# Side-chain replacements in a minibinder against Finegoldia glutaredoxin

The site on Finegoldia glutaredoxin posed a mixed chemical problem: a strand edge offering backbone hydrogen bonds, a hydrophobic patch bordered by polar loops, and a rim of lysines and glutamates. A 94-residue minibinder had to complement them together. All structures and changes in binding described here were computed, and none was measured experimentally.

Target sequence: MFEINVYTTNDDPLYDKTIKCIKDVLGEEDFNTYVRVLNIAKNEVSKEFLLENKINCVPVVRCNNYLVVGYDPEKIEKYINKGFDEYMQSKK

Starting binder sequence: DDDDDEVISDNGFIIAGDPPDSPIAQLNWLLNVGLTNLKDLKKYLKVFGPEKTLKIIDKLMKEVKKMDDKDLKKKLLKKLKKIRDMVKKIKKEQ

Backbone model:
């Protein structure tokens, strides 16, 4: 199953910018279809996932095996597009 | 033309981008981890170590001192000092 995860926390000051960036890349329909927001304050598994990868800040955008740390709109676009291309090729 | 900040984690993830330029994003993580659960603070320290964590806390305190909101500034500095003392105590016991 293909999904894009956005790791955030309570009162993340970069959250709105990050969501807008992802929506600009995907469009509203694909955003609603594939994007899941994970709050590390409420979700222990998400918190542990970031720690296992030695990440101590939010936001983090995950697409496939790519993790974009911080608000980096160029990298977010790059790796969402790359992950989406990989997904489309896997469907044939 | 690619930047050299991409790292491959032990779990095979390609980690890209920069940690936020604003230490406030790291402050939200530490406050949500360190103040809500001592177990989670110890997990954090196992990954990052007490010395690196103390450096992060000192940097966050400098950034908090720049805030305009006097009441929030005082509250956050108090919390950061408490976490710093806890980290120092854990360092001595380890």
């Amino acid at each position: 199953m293909f999904e894009i995860n956005v790791y955030t926390t309570n009162d993340d000051p970069l959250y709105d910018k990050t969501i807008k960036c992802i929506k600009d890349v995907l469009g509203e329909e694909d955003f609603n279809t594939y994007v899941r927001v994970l709050n590390i304050a409420k979700n222990e598994v998400s918190k542990e996932f970031l720690l296992e990868n030695k990440i101590n800040c939010v936001p983090v955008v995950r697409c496939n095996n790519y993790l974009v740390v911080g608000y980096d709109p160029e990298k977010i676009e790059k790796y969402i597009n790359k992950g989406f291309d990989e997904y489309m090729q896997s469907k044939k | 033309d690619d930047d050299d900040d991409e790292v491959i984690s032990d779990n095979g993830f390609i980690i890209a981008g920069d940690p936020p330029d604003s230490p406030i994003a790291q402050l939200n993580w530490l406050l949500n981890v360190g103040l809500t659960n001592l177990k989670d603070l110890k997990k954090y320290l196992k990954v990052f170590g007490p010395e690196k964590t103390l450096k992060i806390i000192d940097k966050l305190m400098k950034e908090v001192k720049k805030m305009d909101d006097k009441d929030l500034k005082k509250k956050l500095l108090k919390k950061l000092k408490k976490i710093r003392d806890m980290v120092k105590k854990i360092k001595k016991e380890q």

Each variant was made from, and compared with, the working design, meaning the best binder up to that point. Residues belong to the binder unless identified as the target's.

## 1. I14T, N28S and W29F

Strand residue I14 paired its backbone with target N65 and L67. In the first helix, N28 hydrogen-bonded to the target D11 backbone, while W29 covered target I40, L50, L51 and N56–V58. Introducing I14T, N28S and W29F left predicted affinity about unchanged, and the set was not kept. T14 preserved the pairing, S28 lost the hydrogen bond, and F29 covered the same patch except target V58. Opposing effects may have cancelled.

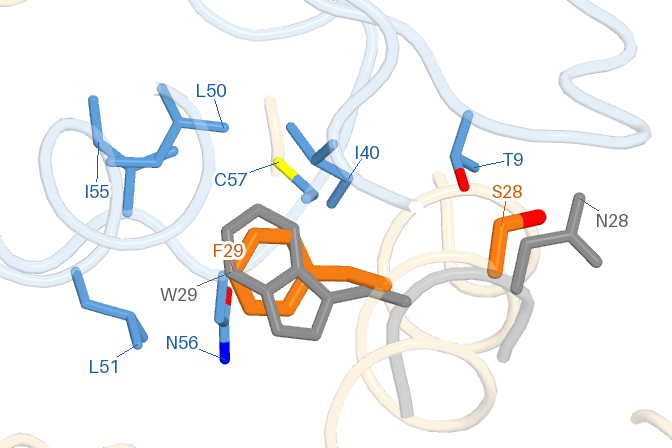
W29F and N28S near target T9, I40, L50 and L51, with old side chains gray, new ones orange and target residues blue. Throughout, dashed lines are the polar contacts of just the one model drawn; a bond that most other predictions lack is treated as absent in the text.

## 2. I15L

Strand residue I15 rested against target L67. With I15L, modelled engagement was comparable to that of the working design, which stood. Leucine made the same contact, suggesting that the position of branching mattered little.

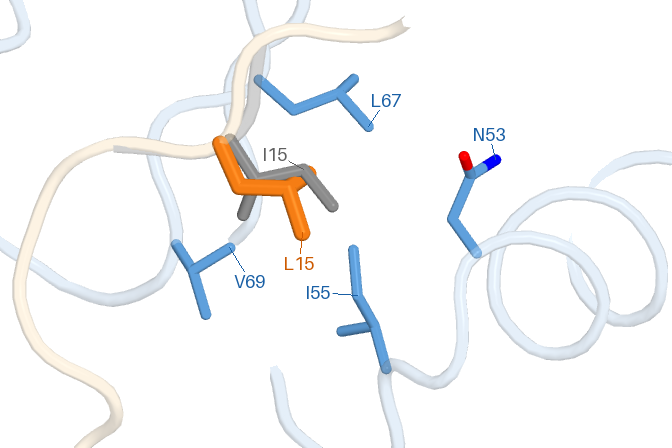
I15L beside target N53, I55, L67 and V69.

## 3. P20E

Loop residue P20 lay against target L14 and C57. Carrying P20E, the binder was predicted to bind more readily and became the working design. E20 had no persistent target contact, and D18 lost its backbone hydrogen bond to target V69, but F13 and I15 gained contact with target N53, and E6 settled against target Y79. Removing proline may have relaxed the loop and let the strand seat better.

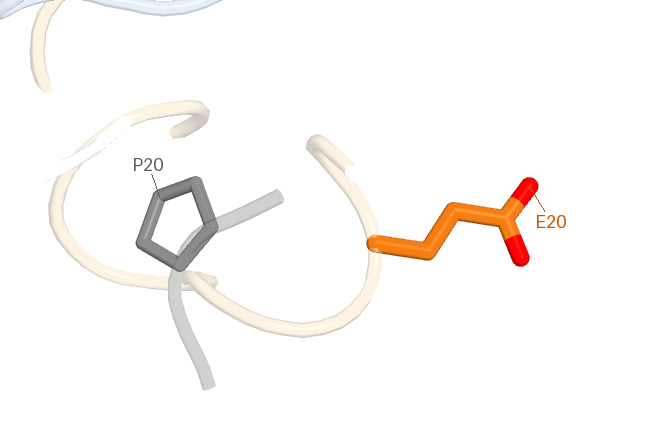
P20E, with the old binder superimposed on the new pose and no target residue near enough to draw.

## 4. S22A, Q26R and F48R

Loop residue S22 grazed target L14, G70 and Y71, first-helix Q26 hydrogen-bonded to target N56, and second-helix F48 leaned on target K54 and N56. Introducing S22A, Q26R and F48R greatly decreased predicted affinity, and the variant was dropped. The binder could not be placed reliably. Added positive charge near target K54 may have been unfavorable, but no replacement was isolated.

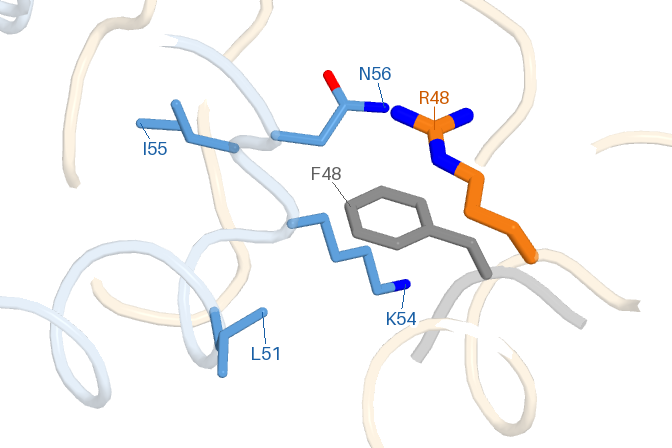
F48R with target L51, K54, I55 and N56.

## 5. S22N, Q26F and W29F

S22 skimmed target L14, Q26 hydrogen-bonded to target N56, and W29 occupied the hydrophobic patch. Together, S22N, Q26F and W29F had little effect on computed engagement and were not retained. N22 met target L14 more fully, F26 traded the hydrogen bond for packing against target N56 and C57, and F29 stayed on the patch. Strand contacts lost with target N53 and I55 may have offset any gains.

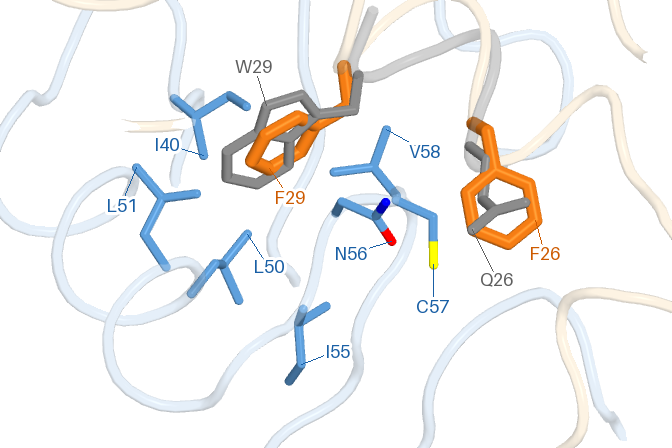
W29F and Q26F near target I40, L50, L51, N56 and C57.

## 6. W29F

W29 contacted target I40, K47, L50, L51, N56 and C57. With W29F alone, the binder was predicted to bind more readily, and the replacement was carried forward. F29 kept these partners except target K47, which now hydrogen-bonded to N32; N32 also reached target I40. The smaller ring probably suited this largely nonpolar patch, a benefit that accompanying replacements may have masked earlier.

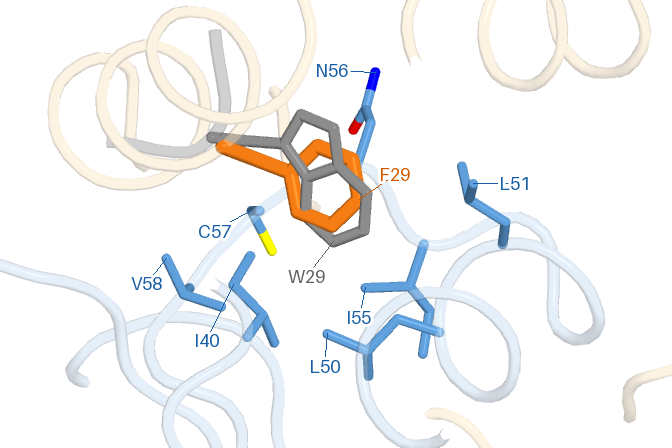
W29F among target I40, L50, L51 and I55–V58.

## 7. D21T

Loop residue D21 had no lasting contact with the target. Introducing D21T sharply decreased predicted affinity, and the variant was set aside. T21 likewise found no partner, while D5 gained a salt bridge to target K75. The contacts did not explain the decline.

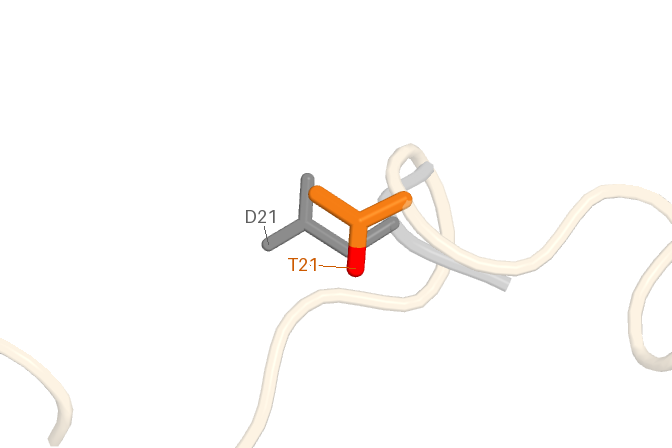
D21T, with no target residue close enough to show.

## 8. D18N

Loop residue D18 only brushed target V69. Modelled engagement with D18N was comparable to that of the working design, so aspartate stayed. N18 made the same marginal contact, suggesting that this charge contributed little.

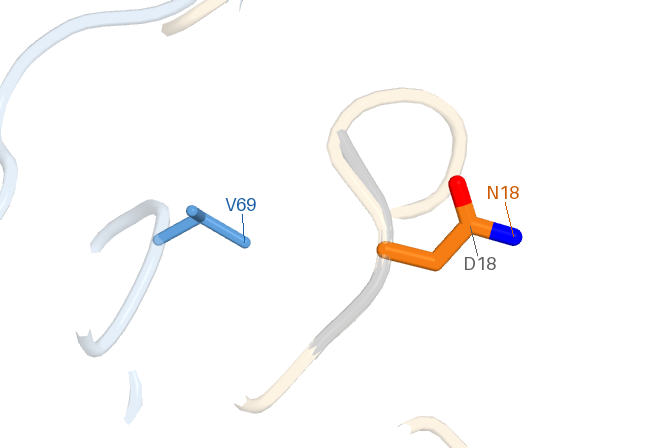
D18N beside target V69.

## 9. F48P

F48 lay against target K54 and N56. Bearing F48P, the binder was expected to bind far less readily and was discarded. P48 scarcely reached target N56, and Q26 lost its hydrogen bond to that residue. Proline lacks both the aromatic surface and a backbone amide hydrogen, so it probably weakened packing and disturbed the helix.

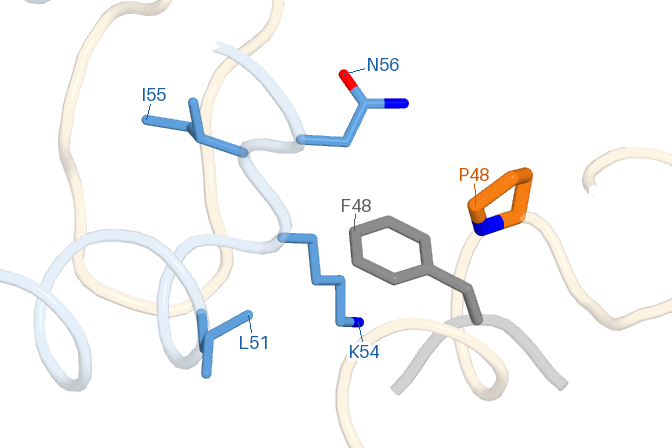
F48P near target L51, K54, I55 and N56.

## 10. D10Q

Loop residue D10 made glancing contact with target K54. Introducing D10Q left predicted affinity essentially unchanged, and it was not adopted. Q10 grazed target E52 instead, consistent with a peripheral position.

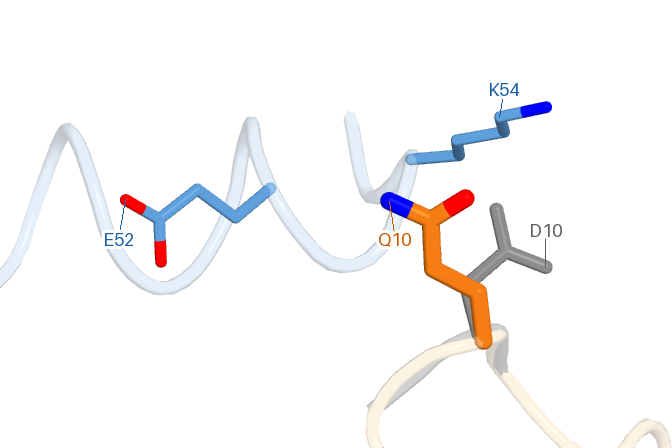
D10Q with target E52 and K54.

## 11. V33M

First-helix V33 lightly touched target K47. V33M had little effect on computed engagement, and valine was retained. Methionine lay against target K47 and L51, but the cost of ordering its flexible chain may have balanced the added contact.

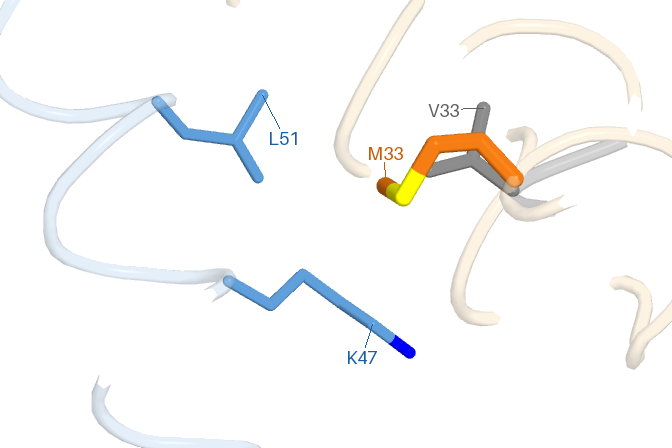
V33M beside target K47 and L51.

## 12. S22M

S22 sat at the fringe of target L14, G70 and Y71. With S22M, the binder was predicted to bind much as before, and the working design stood. M22 rested on target G70, apparently adding little useful burial.

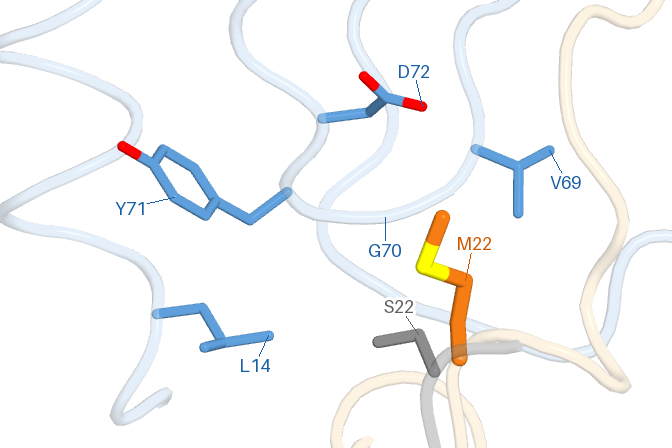
S22M near target L14 and V69–D72.

## 13. D1L, I14W and N32L

Terminal D1 grazed target K78, I14 contacted target Y66, and first-helix N32 touched target I40 and hydrogen-bonded to target K47. Introducing D1L, I14W and N32L greatly decreased predicted affinity, and none was kept. L1 brushed target K82, W14 added packing and a hydrogen bond with target Y79, and L32 met target I40 and A41. Hydrogen bonds from position 32 to target K47 and from N28 to the target V58 backbone disappeared. These losses may have contributed, although the individual effects were unresolved.

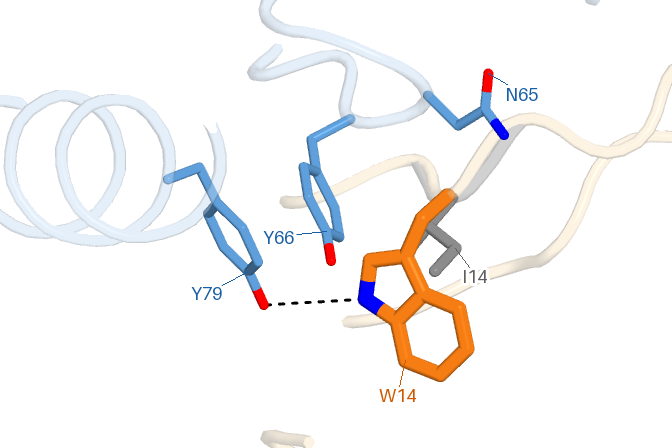
I14W beside target N65, Y66 and Y79.

## 14. Q26H

Q26 hydrogen-bonded to target N56. Modelled engagement with Q26H was greatly reduced, so glutamine stayed. H26 kept the bond and lay against target N56 and C57, but I15, A16 and I24 lost contact with target I55, V68 and L14, respectively. The binder may have shifted, though ring bulk alone was an unlikely cause, since phenylalanine had been tolerated in variant 5.

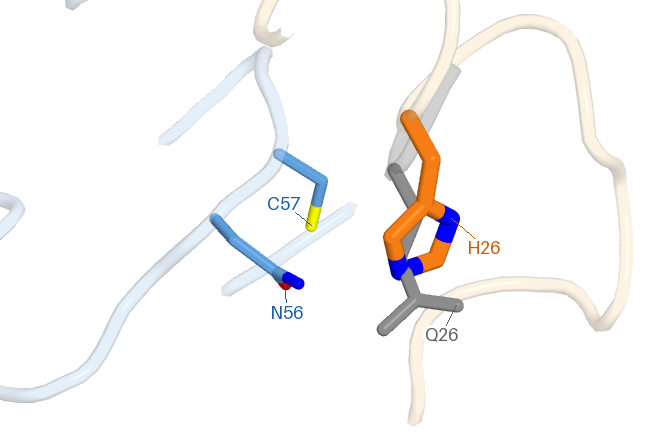
Q26H with target N56 and C57.

## 15. I14L

I14 paired with the target strand and leaned on target Y66. Carrying I14L, the binder was predicted to bind about as before, and isoleucine remained. Leucine preserved both interactions and also reached target Y79, suggesting that backbone pairing mattered more than extra side-chain contact.

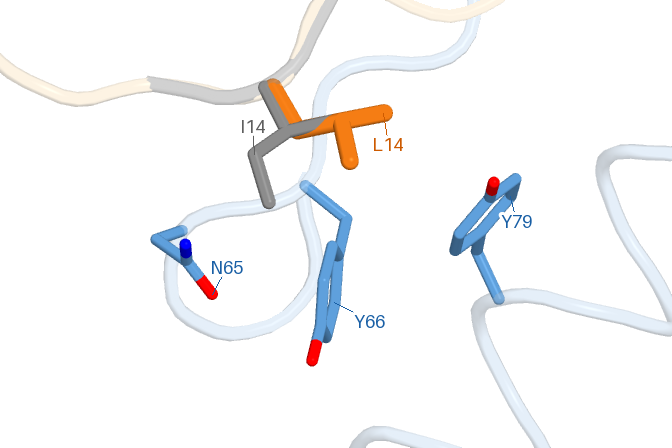
I14L near target N65, Y66 and Y79.

## 16. A25M

First-helix A25 sat against target C57 and shared a backbone hydrogen bond with target V58. Introducing A25M strongly decreased predicted affinity, and it was rejected. M25 contacted target L14, C57, V58, P59 and G70, but the backbone bond vanished, as did the contacts lost in variant 14. The longer side chain probably wedged the helix away.

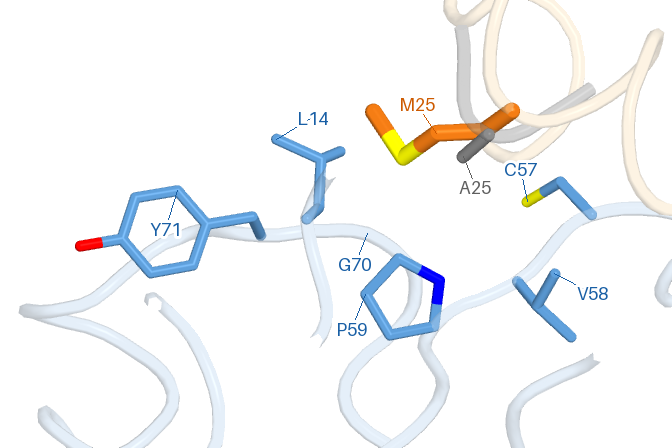
A25M among target L14, C57–P59, G70 and Y71.

## 17. D21T, N28T and N32S

D21 had no stable partner, N28 hydrogen-bonded to target D12 and V58, and N32 engaged target I40 and K47. Together, D21T, N28T and N32S improved computed engagement, and all were carried forward. T21 remained without a partner, T28 nestled against target D12, P13 and V58, S32 hydrogen-bonded to target T9, and V33 closed on target K47. Shorter side chains may have seated the helix more snugly. No replacement could be credited individually, but the earlier penalty of D21T was evidently outweighed or absent here.

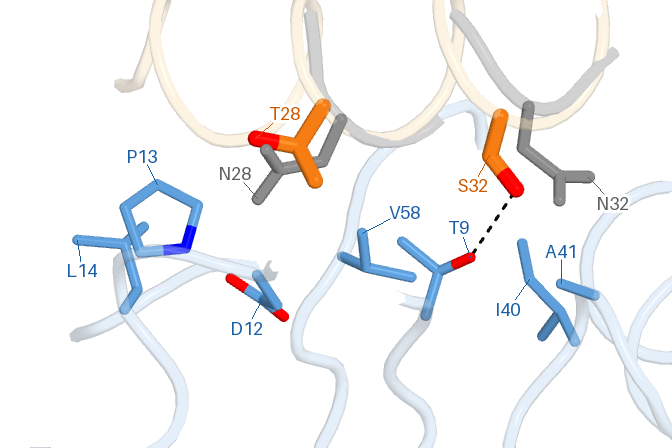
N28T and N32S near target T9, D12, P13, I40 and V58.

## 18. I15V

I15 lay against target I55 and L67. With I15V, the binder was expected to bind much as before, and the replacement was not kept. V15 only skimmed target I55, L67 and V69, suggesting that close packing here was dispensable.

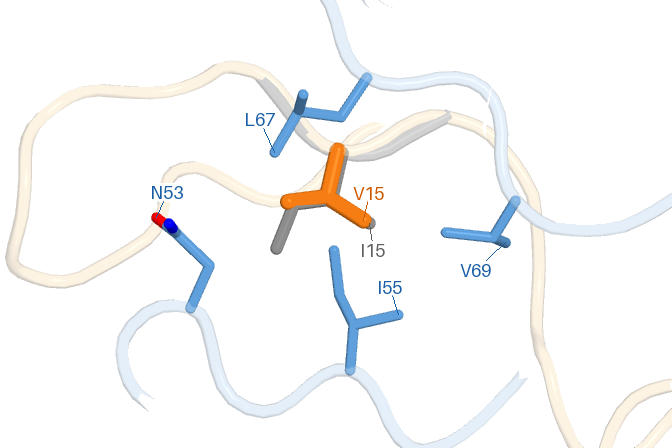
I15V with target N53, I55, L67 and V69.

## The resulting design and the preferences of the site

The best design was variant 17, which carried P20E, D21T, N28T, W29F and N32S. It was predicted to bind far better than the starting binder, with a confidently modelled interface.

Final binder sequence: DDDDDEVISDNGFIIAGDPETSPIAQLTFLLSVGLTNLKDLKKYLKVFGPEKTLKIIDKLMKEVKKMDDKDLKKKLLKKLKKIRDMVKKIKKEQ

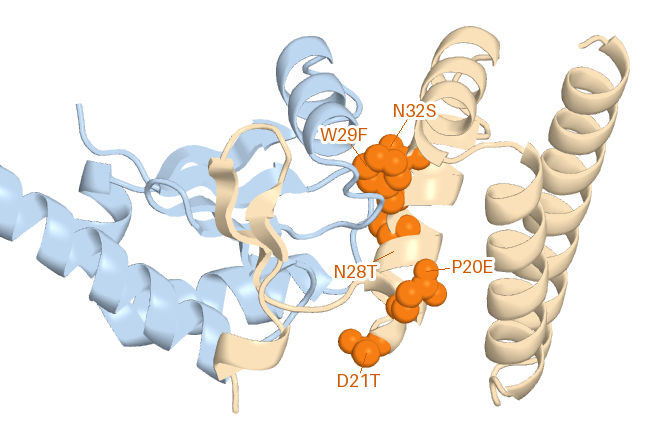
The final complex, with the target pale blue, the binder pale orange and side chains differing from the start as orange spheres.

The predictions favored a strand pairing through I14 and A16 with target N65, L67 and V69, supported by nonpolar F13 and I15. Along the first helix, they favored a small alanine at 25, glutamine over histidine at 26, phenylalanine over tryptophan at 29, and short hydroxyl side chains at 28 and 32, tested jointly with D21T. In the preceding loop, glutamate was preferred to proline at 20. The second helix supplied aromatic Y44 and F48 near target N56, and salt bridges from D40 to target K47 and from K43 to target E44 and E48, while the acidic N-terminus met target K75.

Extra side-chain contact at 14, 22 or 33 brought no predicted gain on its own. The predictions disfavored bulky methionine at 25, histidine at 26, D21T alone, and both variants that removed the aromatic ring at 48.